Design review: a nanobody against an ABM domain-containing protein

The target is an ABM domain-containing protein from Lacticaseibacillus.

Target sequence: MTNRIQTVFGTQAVLRTLLHNQDQQFLLAPSNHGADYALLDLSGTGKYAMPVSYRPIILTGQVALNEYIHFMHFGLTSDDVAVFEANMAKLIDQRDQYPGVGMMCLMREEGPEVNYMLMTSWLRGSNYFALKTTPAFKPLQAFTNRAASANGYFETGYKVVDPATLN

Starting nanobody (VHH), numbered sequentially from its first residue: QVQLVESGGGLVQPGGSLRLSCAASGFTFSSHDMYWVRQAPGKGPEWLSHMERYGGDTKYTDSVKGRFTISRDNAKNTLYLQMNSLKPDDTAVYYCVALRKKPPKRFYWGQGTQVTVSS

Folding the sequences together gives this model.
Amino acid sequence: MTNRIQTVFGTQAVLRTLLHNQDQQFLLAPSNHGADYALLDLSGTGKYAMPVSYRPIILTGQVALNEYIHFMHFGLTSDDVAVFEANMAKLIDQRDQYPGVGMMCLMREEGPEVNYMLMTSWLRGSNYFALKTTPAFKPLQAFTNRAASANGYFETGYKVVDPATLN
Amino acid sequence: QVQLVESGGGLVQPGGSLRLSCAASGFTFSSHDMYWVRQAPGKGPEWLSHMERYGGDTKYTDSVKGRFTISRDNAKNTLYLQMNSLKPDDTAVYYCVALRKKPPKRFYWGQGTQVTVSS
Repeated sequence: MTNRIQTVFGTQAVLRTLLHNQDQQFLLAPSNHGADYALLDLSGTGKYAMPVSYRPIILTGQVALNEYIHFMHFGLTSDDVAVFEANMAKLIDQRDQYPGVGMMCLMREEGPEVNYMLMTSWLRGSNYFALKTTPAFKPLQAFTNRAASANGYFETGYKVVDPATLN
Repeated sequence: QVQLVESGGGLVQPGGSLRLSCAASGFTFSSHDMYWVRQAPGKGPEWLSHMERYGGDTKYTDSVKGRFTISRDNAKNTLYLQMNSLKPDDTAVYYCVALRKKPPKRFYWGQGTQVTVSS
């Protein structure tokens, strides 16, 4: 398991100049029109001027081209750490029950803040939104409310770009 | 929407000076760490200078220490880079970058301004 995951945000044109390892680097097209692209690097060895870096806590499954990726960002407090990680472990342990699921990765943002990112990938975005309607999602929803009331909550969606379609 | 717009770039002879400006909008400028980053032709981006929020501590990479000075005017939402004793190796696109520390942690980039140092 890699000990670091890195993200870099920018335009498609700039980010594709950084692609050199198709197995471990992924270009992410934003679901929101006009938002930045992301480069997701799972290698732990990327050399970027201004990355946002994470330590993976739990990682299962794989990211594939053309899939939907959802990032959920939780700004929590130190009191939340044990309960949050235990609940996320339970969610991720049930991975095989989620239709269309790919990767599920809980990670801690590097730095002093108690910031987490839950990255999930799906065959289609509708698979992710269907999960939100299930009882399995209830503990996760509670933490979105806690984070919103604490240090902030944010989520974004992306599609994994097939590099063969870039020109 | 966060916007960072750099200006002040151009063609300058070796030994010359330029002052870059970065106009910021769409966020509380005074509460954000700010950076200057450059990208030379055929190279990856290079971090140059960092200024902490509220006009706090400044840091510089070794190659620009003593020649470049970062400053900010929080009343005008503007970041500056004073560049003196310019060298051909300073030729690059210069970017203003803001750090959002609250989730999602992000570095917001401007469009860049070209600086060319040539005889």

The structures and the outcomes are all computed, not measured: each effect was inferred by comparing how favorably a structure prediction model scored the interfaces.

Trial 1. The first substitutions were K101Q + R106A, both in CDR3 of the binder. Predicted binding was greatly reduced, and the working design stayed as it was. Binder Arg106 had lain against target Phe9, while Lys101 made only marginal contact with target Glu113 and Asn115. With both changed, neither new side chain could be placed reliably. Alanine is far shorter than arginine, so losing the cover over Phe9 probably contributed, but the pair was tested together and the share of each is unknown.

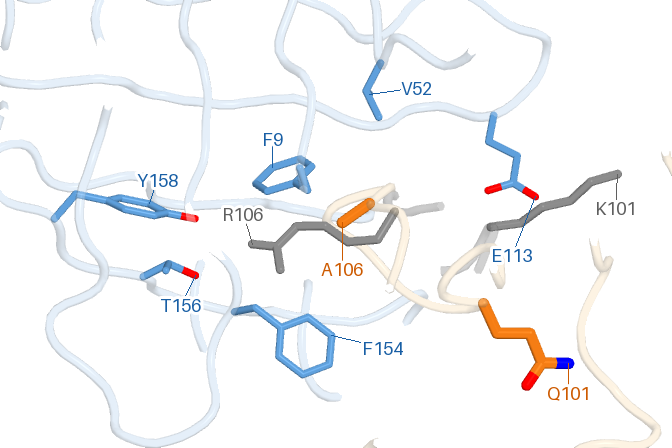
K101Q + R106A, with the old side chains in gray, the new ones in orange and target residues including Phe9, Glu113 and Phe154 in blue. The close-ups each come from a single predicted structure, whose polar contacts are dashed; the text goes by what most predictions agree on, which may be fewer bonds.

Trial 2. Next came P103F + P104F, two neighboring prolines in CDR3. The double mutant is expected to be a stronger binder, by a plain margin, and both substitutions were carried forward. The prolines had rested on target His73, with Pro104 also touching Phe154. Phe104 now reached His73, Phe74, Gly75, Asn115, Gly152, Tyr153 and Phe154, while Phe103 touched Asn151 and made a hydrogen bond to Asn115 through its own backbone. The binder also settled differently: Gln39 gained Val14 and a hydrogen bond to Thr17, Pro45 gained Val14, and Trp109 lost Met50. A large aromatic side chain plausibly suits the mixed aromatic surface around position 104, though the two changes were not separated.

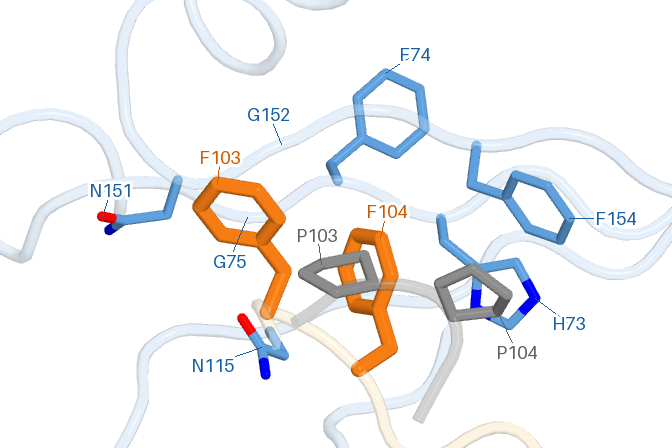
P103F + P104F beside target His73, Phe74, Asn115, Asn151 and Phe154.

Trial 3. F104N + K105V altered two adjacent CDR3 residues. Predicted affinity fell sharply, and neither substitution was kept. Phe104 had its broad set of contacts from His73 to Phe154, and Lys105 lay along target Val52. No dependable placement emerged for Asn104 or Val105. Asparagine is smaller and more polar than phenylalanine, which probably suits this largely nonpolar patch poorly; the part played by K105V cannot be told apart.

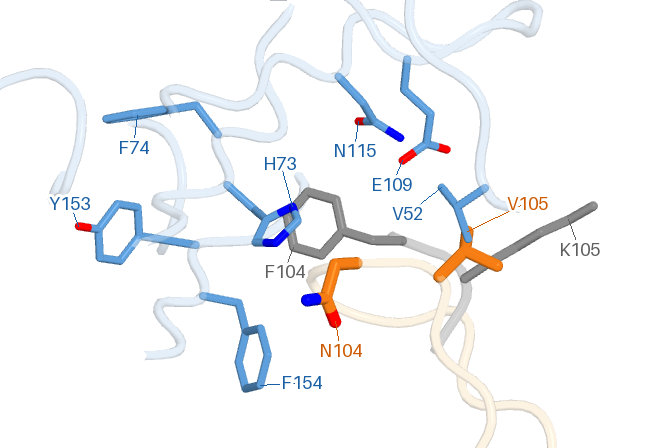
F104N + K105V laid onto the earlier design's pose, near target Val52, His73, Phe74 and Phe154.

Trial 4. F104K + F107I changed two CDR3 phenylalanines. Computed binding went down by a large margin, leaving the working design unaltered. Phe104 had covered the His73 and Phe154 region, and Phe107 had touched target Phe9 and Met50. Neither replacement could be positioned with confidence. A charged lysine among aromatic neighbors is a likely problem, but isoleucine at 107 changed at the same time, so this trial does not judge it separately.

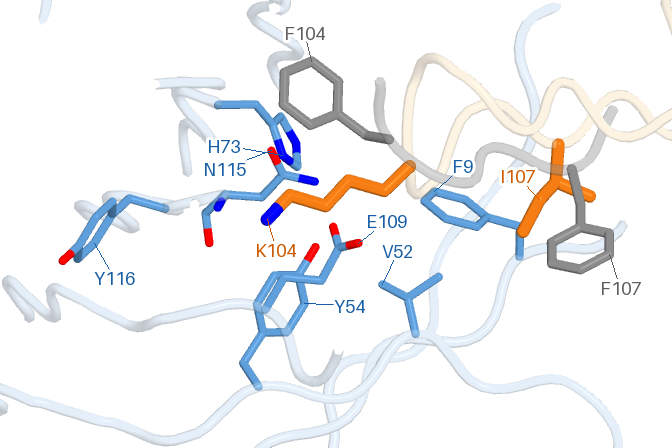
F104K + F107I laid onto the earlier design's pose, near target Phe9, Val52, His73 and Asn115.

Trial 5. F104S + Y108F was tried at the middle and far end of CDR3. The variant is expected to be a much weaker binder, and the working design was retained. Phe104 had the wide contact set described above, whereas Tyr108 only grazed target Asp36. The modelled interface was no longer trustworthy with Ser104 and Phe108 in place. Serine is both tiny and polar, so it probably leaves much of the space filled by phenylalanine empty; any effect of Y108F remains unresolved.

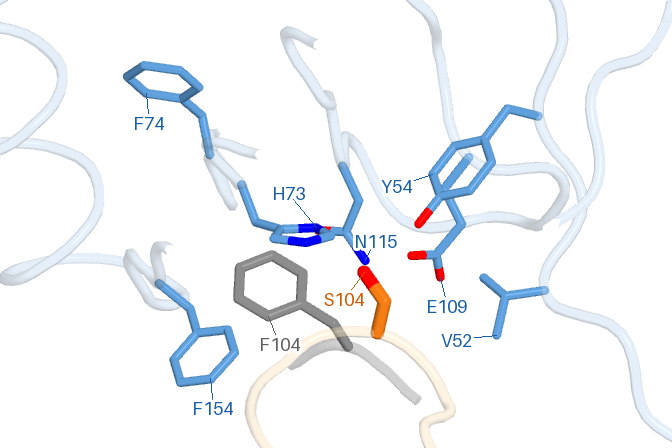
F104S laid onto the earlier design's pose, near target His73, Phe74, Asn115 and Phe154.

Trial 6. F104Y was a single substitution, so its effect stands alone. Predicted binding was strongly reduced, and Phe104 remained. Tyrosine keeps the aromatic ring and adds one hydroxyl group, yet the model found no reliable arrangement for it against His73, Asn115, Tyr153 and Phe154. The simplest inference is that this site poorly accommodates the added polar group, even on a ring of the same kind.

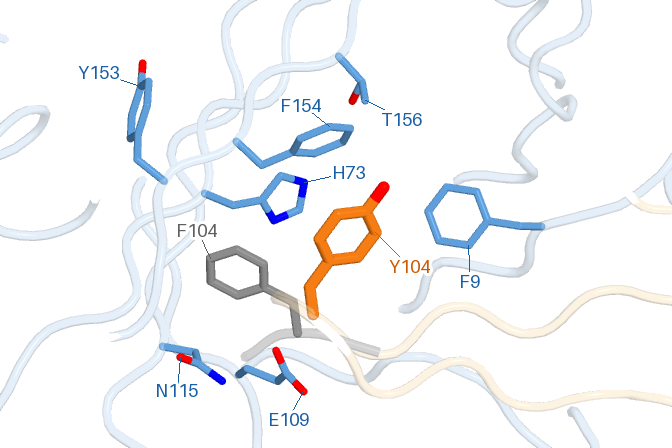
F104Y near target His73, Asn115, Tyr153 and Phe154.

Trial 7. S31D + F107L paired a CDR1 change with one in CDR3. Predicted affinity increased by a large margin, and both substitutions joined the working design. Position 31 had no steady target contact before or after. At 107, phenylalanine had touched Phe9 and Met50; leucine kept Met50 in this model. Elsewhere, binder Trp47 gained Ala49, Leu99 gained Met50, and the Lys105 side chain formed a hydrogen bond to the backbone of Pro51. The smaller, still nonpolar leucine may let its neighbors sit closer, but the gain belongs to the pair, since neither change was tested alone.

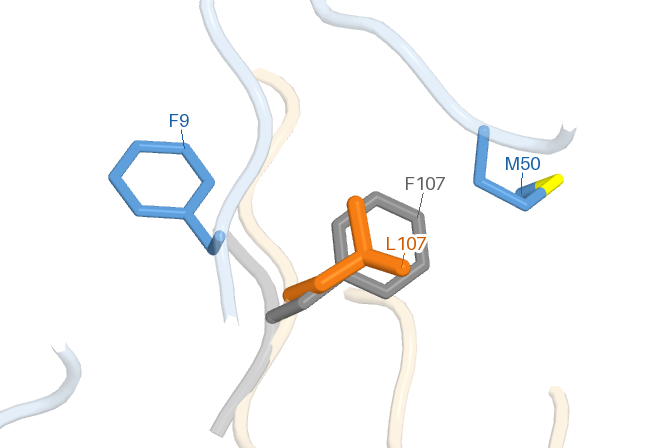
F107L near target Phe9 and Met50.

Trial 8. F29V + F103P combined another CDR1 change with a return to proline at 103. The result was a plain improvement in predicted binding, and both substitutions were carried forward. Residue 29 had no steady contact with the target in either form. Pro103 gave up the Asn151 contact of Phe103 but kept the hydrogen bond from its backbone to Asn115. The listed contacts do not explain the gain, and the two substitutions cannot be ranked against each other. They do show that a bulky side chain at 103 was not needed.

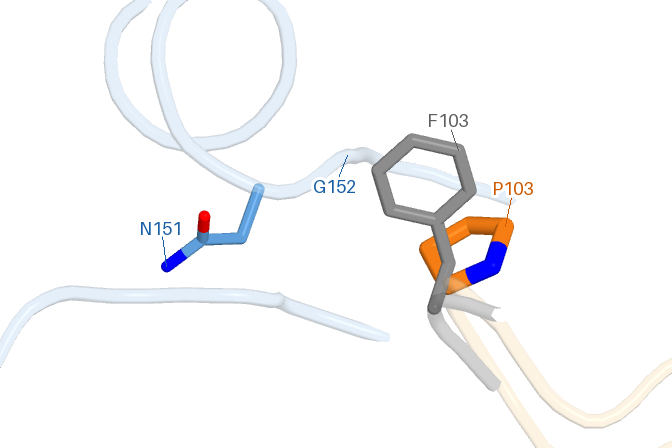
F103P near target Asn151 and Gly152.

Trial 9. F104H + K105L returned to the center of CDR3. The variant is expected to be a far weaker binder, so neither substitution was adopted. Phe104 still held its broad patch, while Lys105 now touched Val52 and used its side chain to hydrogen-bond the backbone of Pro51. Neither histidine nor leucine received a dependable position. Histidine keeps an aromatic ring but is more polar than phenylalanine, and leucine cannot form the lysine hydrogen bond; either could have contributed.

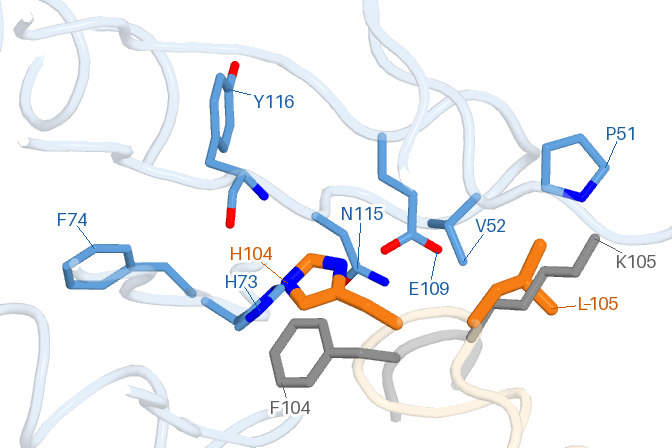
F104H + K105L laid onto the earlier design's pose, near target Pro51, Val52, His73 and Asn115.

Trial 10. F104M + Y108K was the next pair. Predicted affinity was essentially unchanged, and the working design kept Phe104 and Tyr108. Met104 still met His73, Phe74, Gly75, Asn115 and Phe154, though it lost Gly152 and Tyr153. Lys108 gained a salt bridge with Asp36 and a side-chain hydrogen bond to the backbone of Gly34. Pro103 picked up Gly152 and Phe154 but lost its backbone hydrogen bond to Asn115. Methionine is long and nonpolar, which may be why it covers much of the same patch; whether Lys108 offset a cost at 104 is unknown.

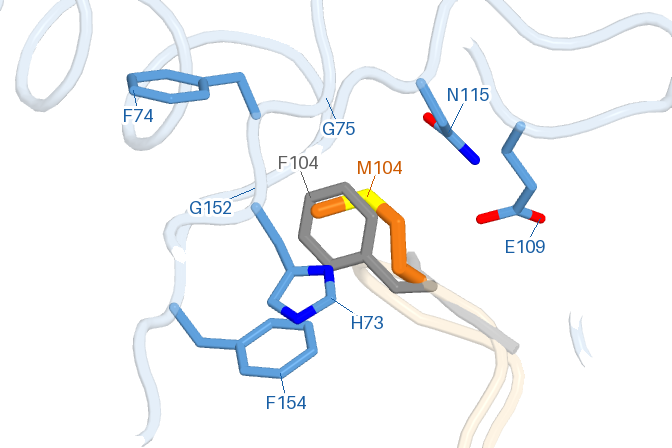
F104M near target His73, Phe74, Asn115, Gly152 and Phe154.

Trial 11. K102Y + F104N changed two CDR3 residues with different roles. Computed binding dropped steeply, and both original residues stayed. Lys102 had formed a salt bridge with target Glu113, and Phe104 had covered the patch around His73 and Phe154. The replacements had no reliable placement. Tyrosine carries no positive charge to pair with Glu113, and asparagine is again a small polar stand-in for phenylalanine, so both losses are plausible causes.

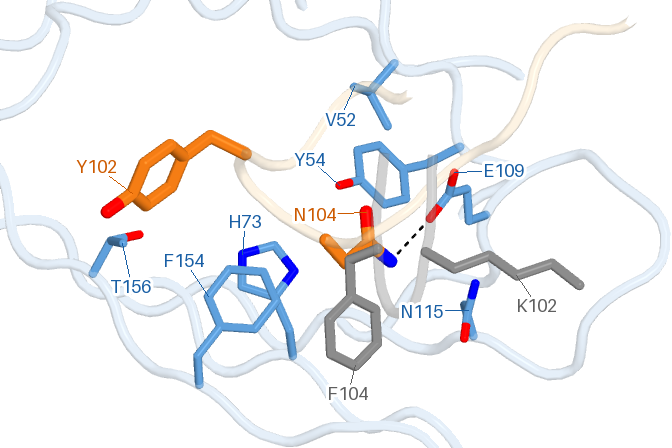
F104N + K102Y near target His73, Glu109, Asn115 and Phe154.

Trial 12. Y35W + R106K joined a CDR1 change to one in CDR3. Predicted binding was much reduced, and the working design was left as it stood. Tyr35 had rested on target Met50 and Arg106 on Phe9; neither contact could be recovered with confidence. Tryptophan is bulkier than tyrosine and may crowd the Met50 area. Lysine preserves the positive charge of arginine, so charge alone evidently did not rescue the pair, but the cause could lie at either position.

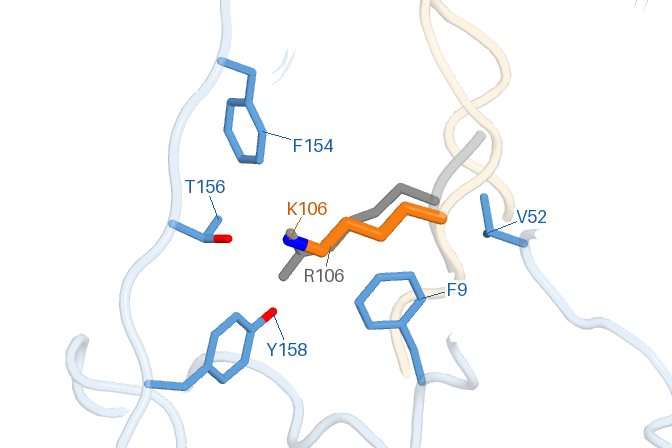
R106K laid onto the earlier design's pose, near target Phe9, Val52, Phe154 and Tyr158.

Trial 13. F104R was tested alone. Predicted affinity decreased by a large margin, and phenylalanine was retained. Here the new side chain could be seen in the model: Arg104 kept His73 and Phe154 and added a hydrogen bond to the backbone of Gly152, but lost Phe74, Gly75, Asn115 and Tyr153. One polar bond apparently did not repay placing a charged group where a nonpolar ring had made wide contact.

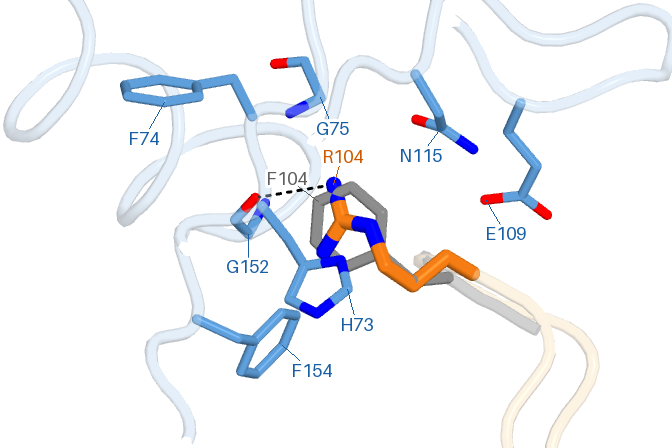
F104R near target His73, Phe74, Asn115, Gly152 and Phe154.

Trial 14. L99M + F104L exchanged nonpolar side chains for other nonpolar ones. The pair is expected to be a much weaker binder, and it was not carried forward. Met99 still touched target Met50, as Leu99 had. Leu104, however, kept only His73 and Asn115, and two hydrogen bonds disappeared: that from the Pro103 backbone to Asn115 and that from the Lys105 side chain to the backbone of Pro51. Leucine is smaller than phenylalanine and probably fills the patch less well, though L99M may have added to the loss.

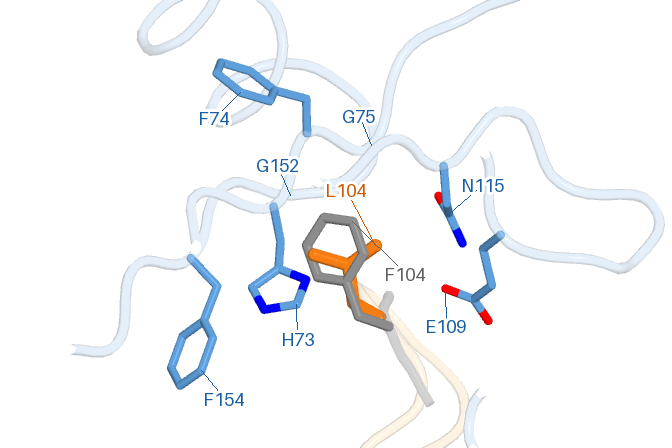
F104L near target His73, Phe74, Asn115, Gly152 and Phe154.

Trial 15. R106Q + L107Y changed neighboring CDR3 residues. Predicted binding fell heavily, so Arg106 and Leu107 were kept. Both new side chains stayed in contact: Gln106 with Phe9, and Tyr107 with Phe9, Met50 and Val52. Around them, Val97 gained Met50, but Leu99 lost it, Trp109 lost Thr11, and Lys105 lost its hydrogen bond to the Pro51 backbone. The larger tyrosine may have disturbed this packing, so more contact at 107 itself did not mean a better interface. The contribution of R106Q is not isolated.

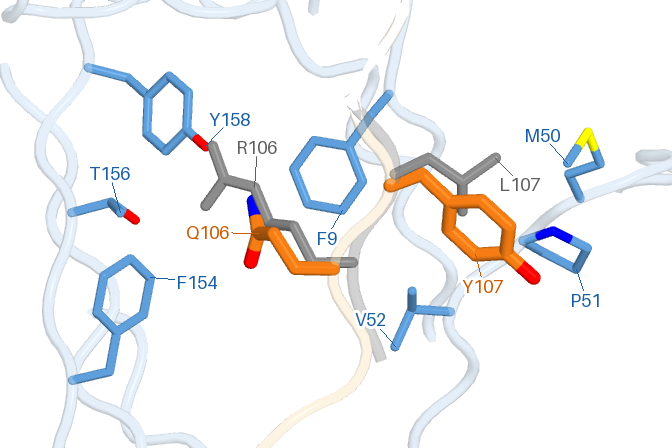
R106Q + L107Y near target Phe9, Met50, Val52 and Phe154.

Trial 16. R100F was a lone substitution near the start of CDR3. Predicted affinity rose by a plain margin, and Phe100 was carried forward. Arg100 had made only a marginal contact with target Phe154, and Phe100 made no steady contact at all. The benefit therefore belongs to this change, but the contacts do not explain it.

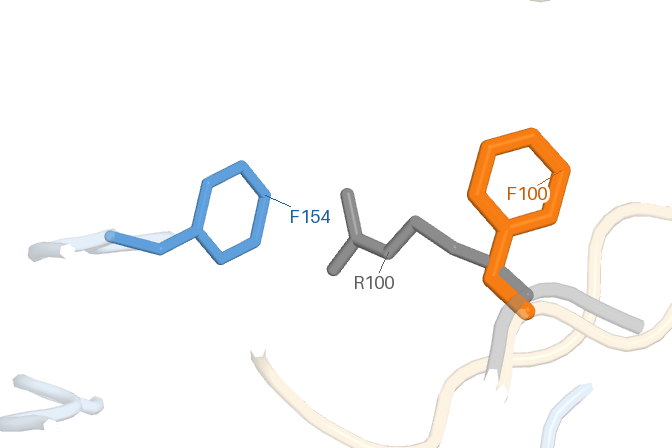
R100F near target Phe154.

Trial 17. L107E was also tested singly. Computed binding went down by a large margin, and Leu107 stayed. Leucine had touched Phe9 and Met50; glutamate held no steady target contact, and the whole binder took up a different position. The Lys105 hydrogen bond to the Pro51 backbone and the Trp109 contact with Thr11 were lost as well. A negatively charged side chain is probably a poor match for the nonpolar surface of Phe9 and Met50.

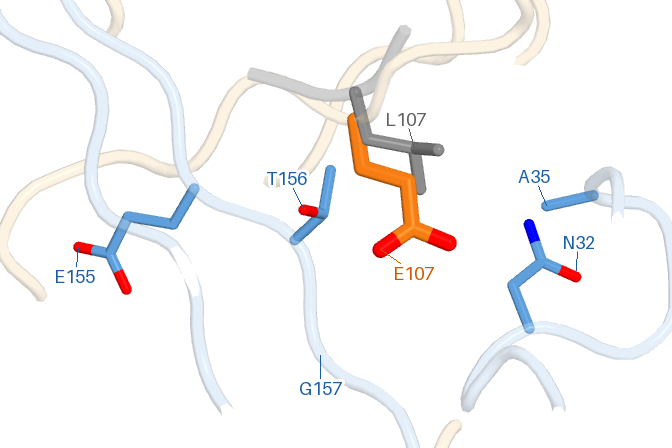
L107E near target Asn32, Ala35, Glu155 and Thr156, with the old binder laid onto the new pose.

Trial 18. K102R + F104Q revisited two CDR3 positions together. The variant is expected to bind far more weakly, and neither substitution was accepted. Arg102 lost the salt bridge of Lys102 with Glu113 and only brushed Asn151, despite carrying the same charge. Gln104 kept His73 and Asn115 but lost the rest of the phenylalanine patch, while Pro103 gained Phe154. Glutamine's polar end probably suits this patch less well than a ring, although the lost salt bridge may matter too.

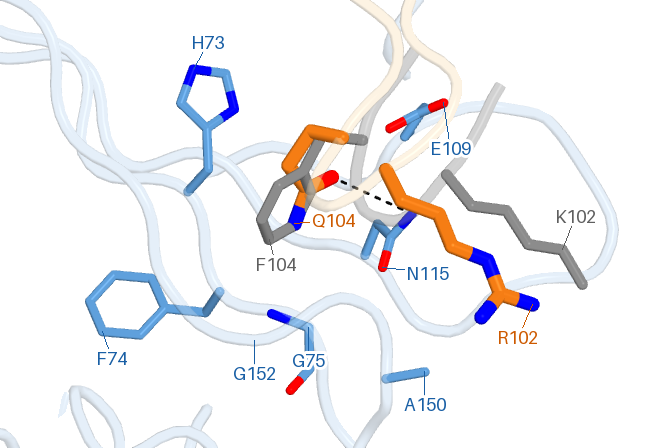
K102R + F104Q near target His73, Phe74, Asn115 and Gly152.

The best design overall was the one reached in trial 16, which differs from the start by F29V + S31D + R100F + P104F + F107L. It is predicted to bind far better than the starting nanobody.

Final sequence: QVQLVESGGGLVQPGGSLRLSCAASGFTVSDHDMYWVRQAPGKGPEWLSHMERYGGDTKYTDSVKGRFTISRDNAKNTLYLQMNSLKPDDTAVYYCVALFKKPFKRLYWGQGTQVTVSS

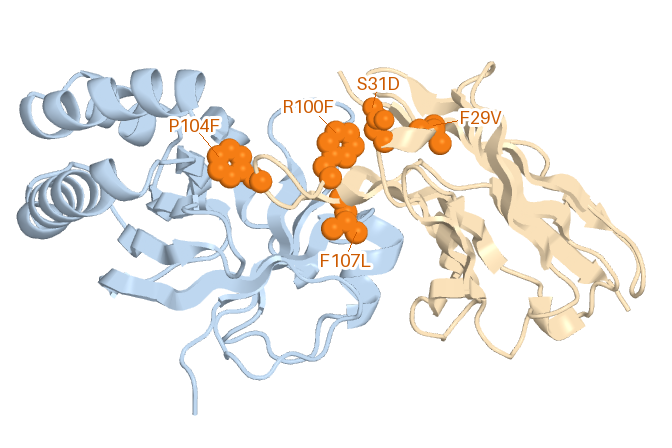
The whole final complex, with the target in pale blue, the binder in pale orange and the side chains that differ from the start as orange spheres.

The predictions favor a binder whose CDR3 places a large, nonpolar side chain at position 104, against target His73, Phe74, Gly75, Asn115, Gly152, Tyr153 and Phe154. Phenylalanine is the clearest choice. Tyrosine and arginine each failed alone, and asparagine, lysine, serine, histidine, leucine and glutamine failed in pairs; methionine held level, but only alongside Y108K.

At 107, a mid-sized nonpolar residue such as leucine is favored against Phe9 and Met50. Glutamate is best avoided, having failed alone; tyrosine is doubtful, having failed beside R106Q. Arginine at 106, over Phe9, is worth keeping, since alanine, lysine and glutamine all appeared in weaker pairs, though never alone. The same caution supports Tyr35 against Met50, Lys102 opposite Glu113, and Lys105 beside Val52 and the Pro51 backbone. Proline at 103 is sufficient, with its backbone bonded to Asn115.

Phenylalanine at 100 is favored on its own evidence, while Val29 and Asp31 came in with partners; none of the three has a contact that explains its value. Across the interface, the predictions favor nonpolar fit at 104 and 107 with lysines kept at its polar edges, and they advise against trading that fit for a single new polar bond.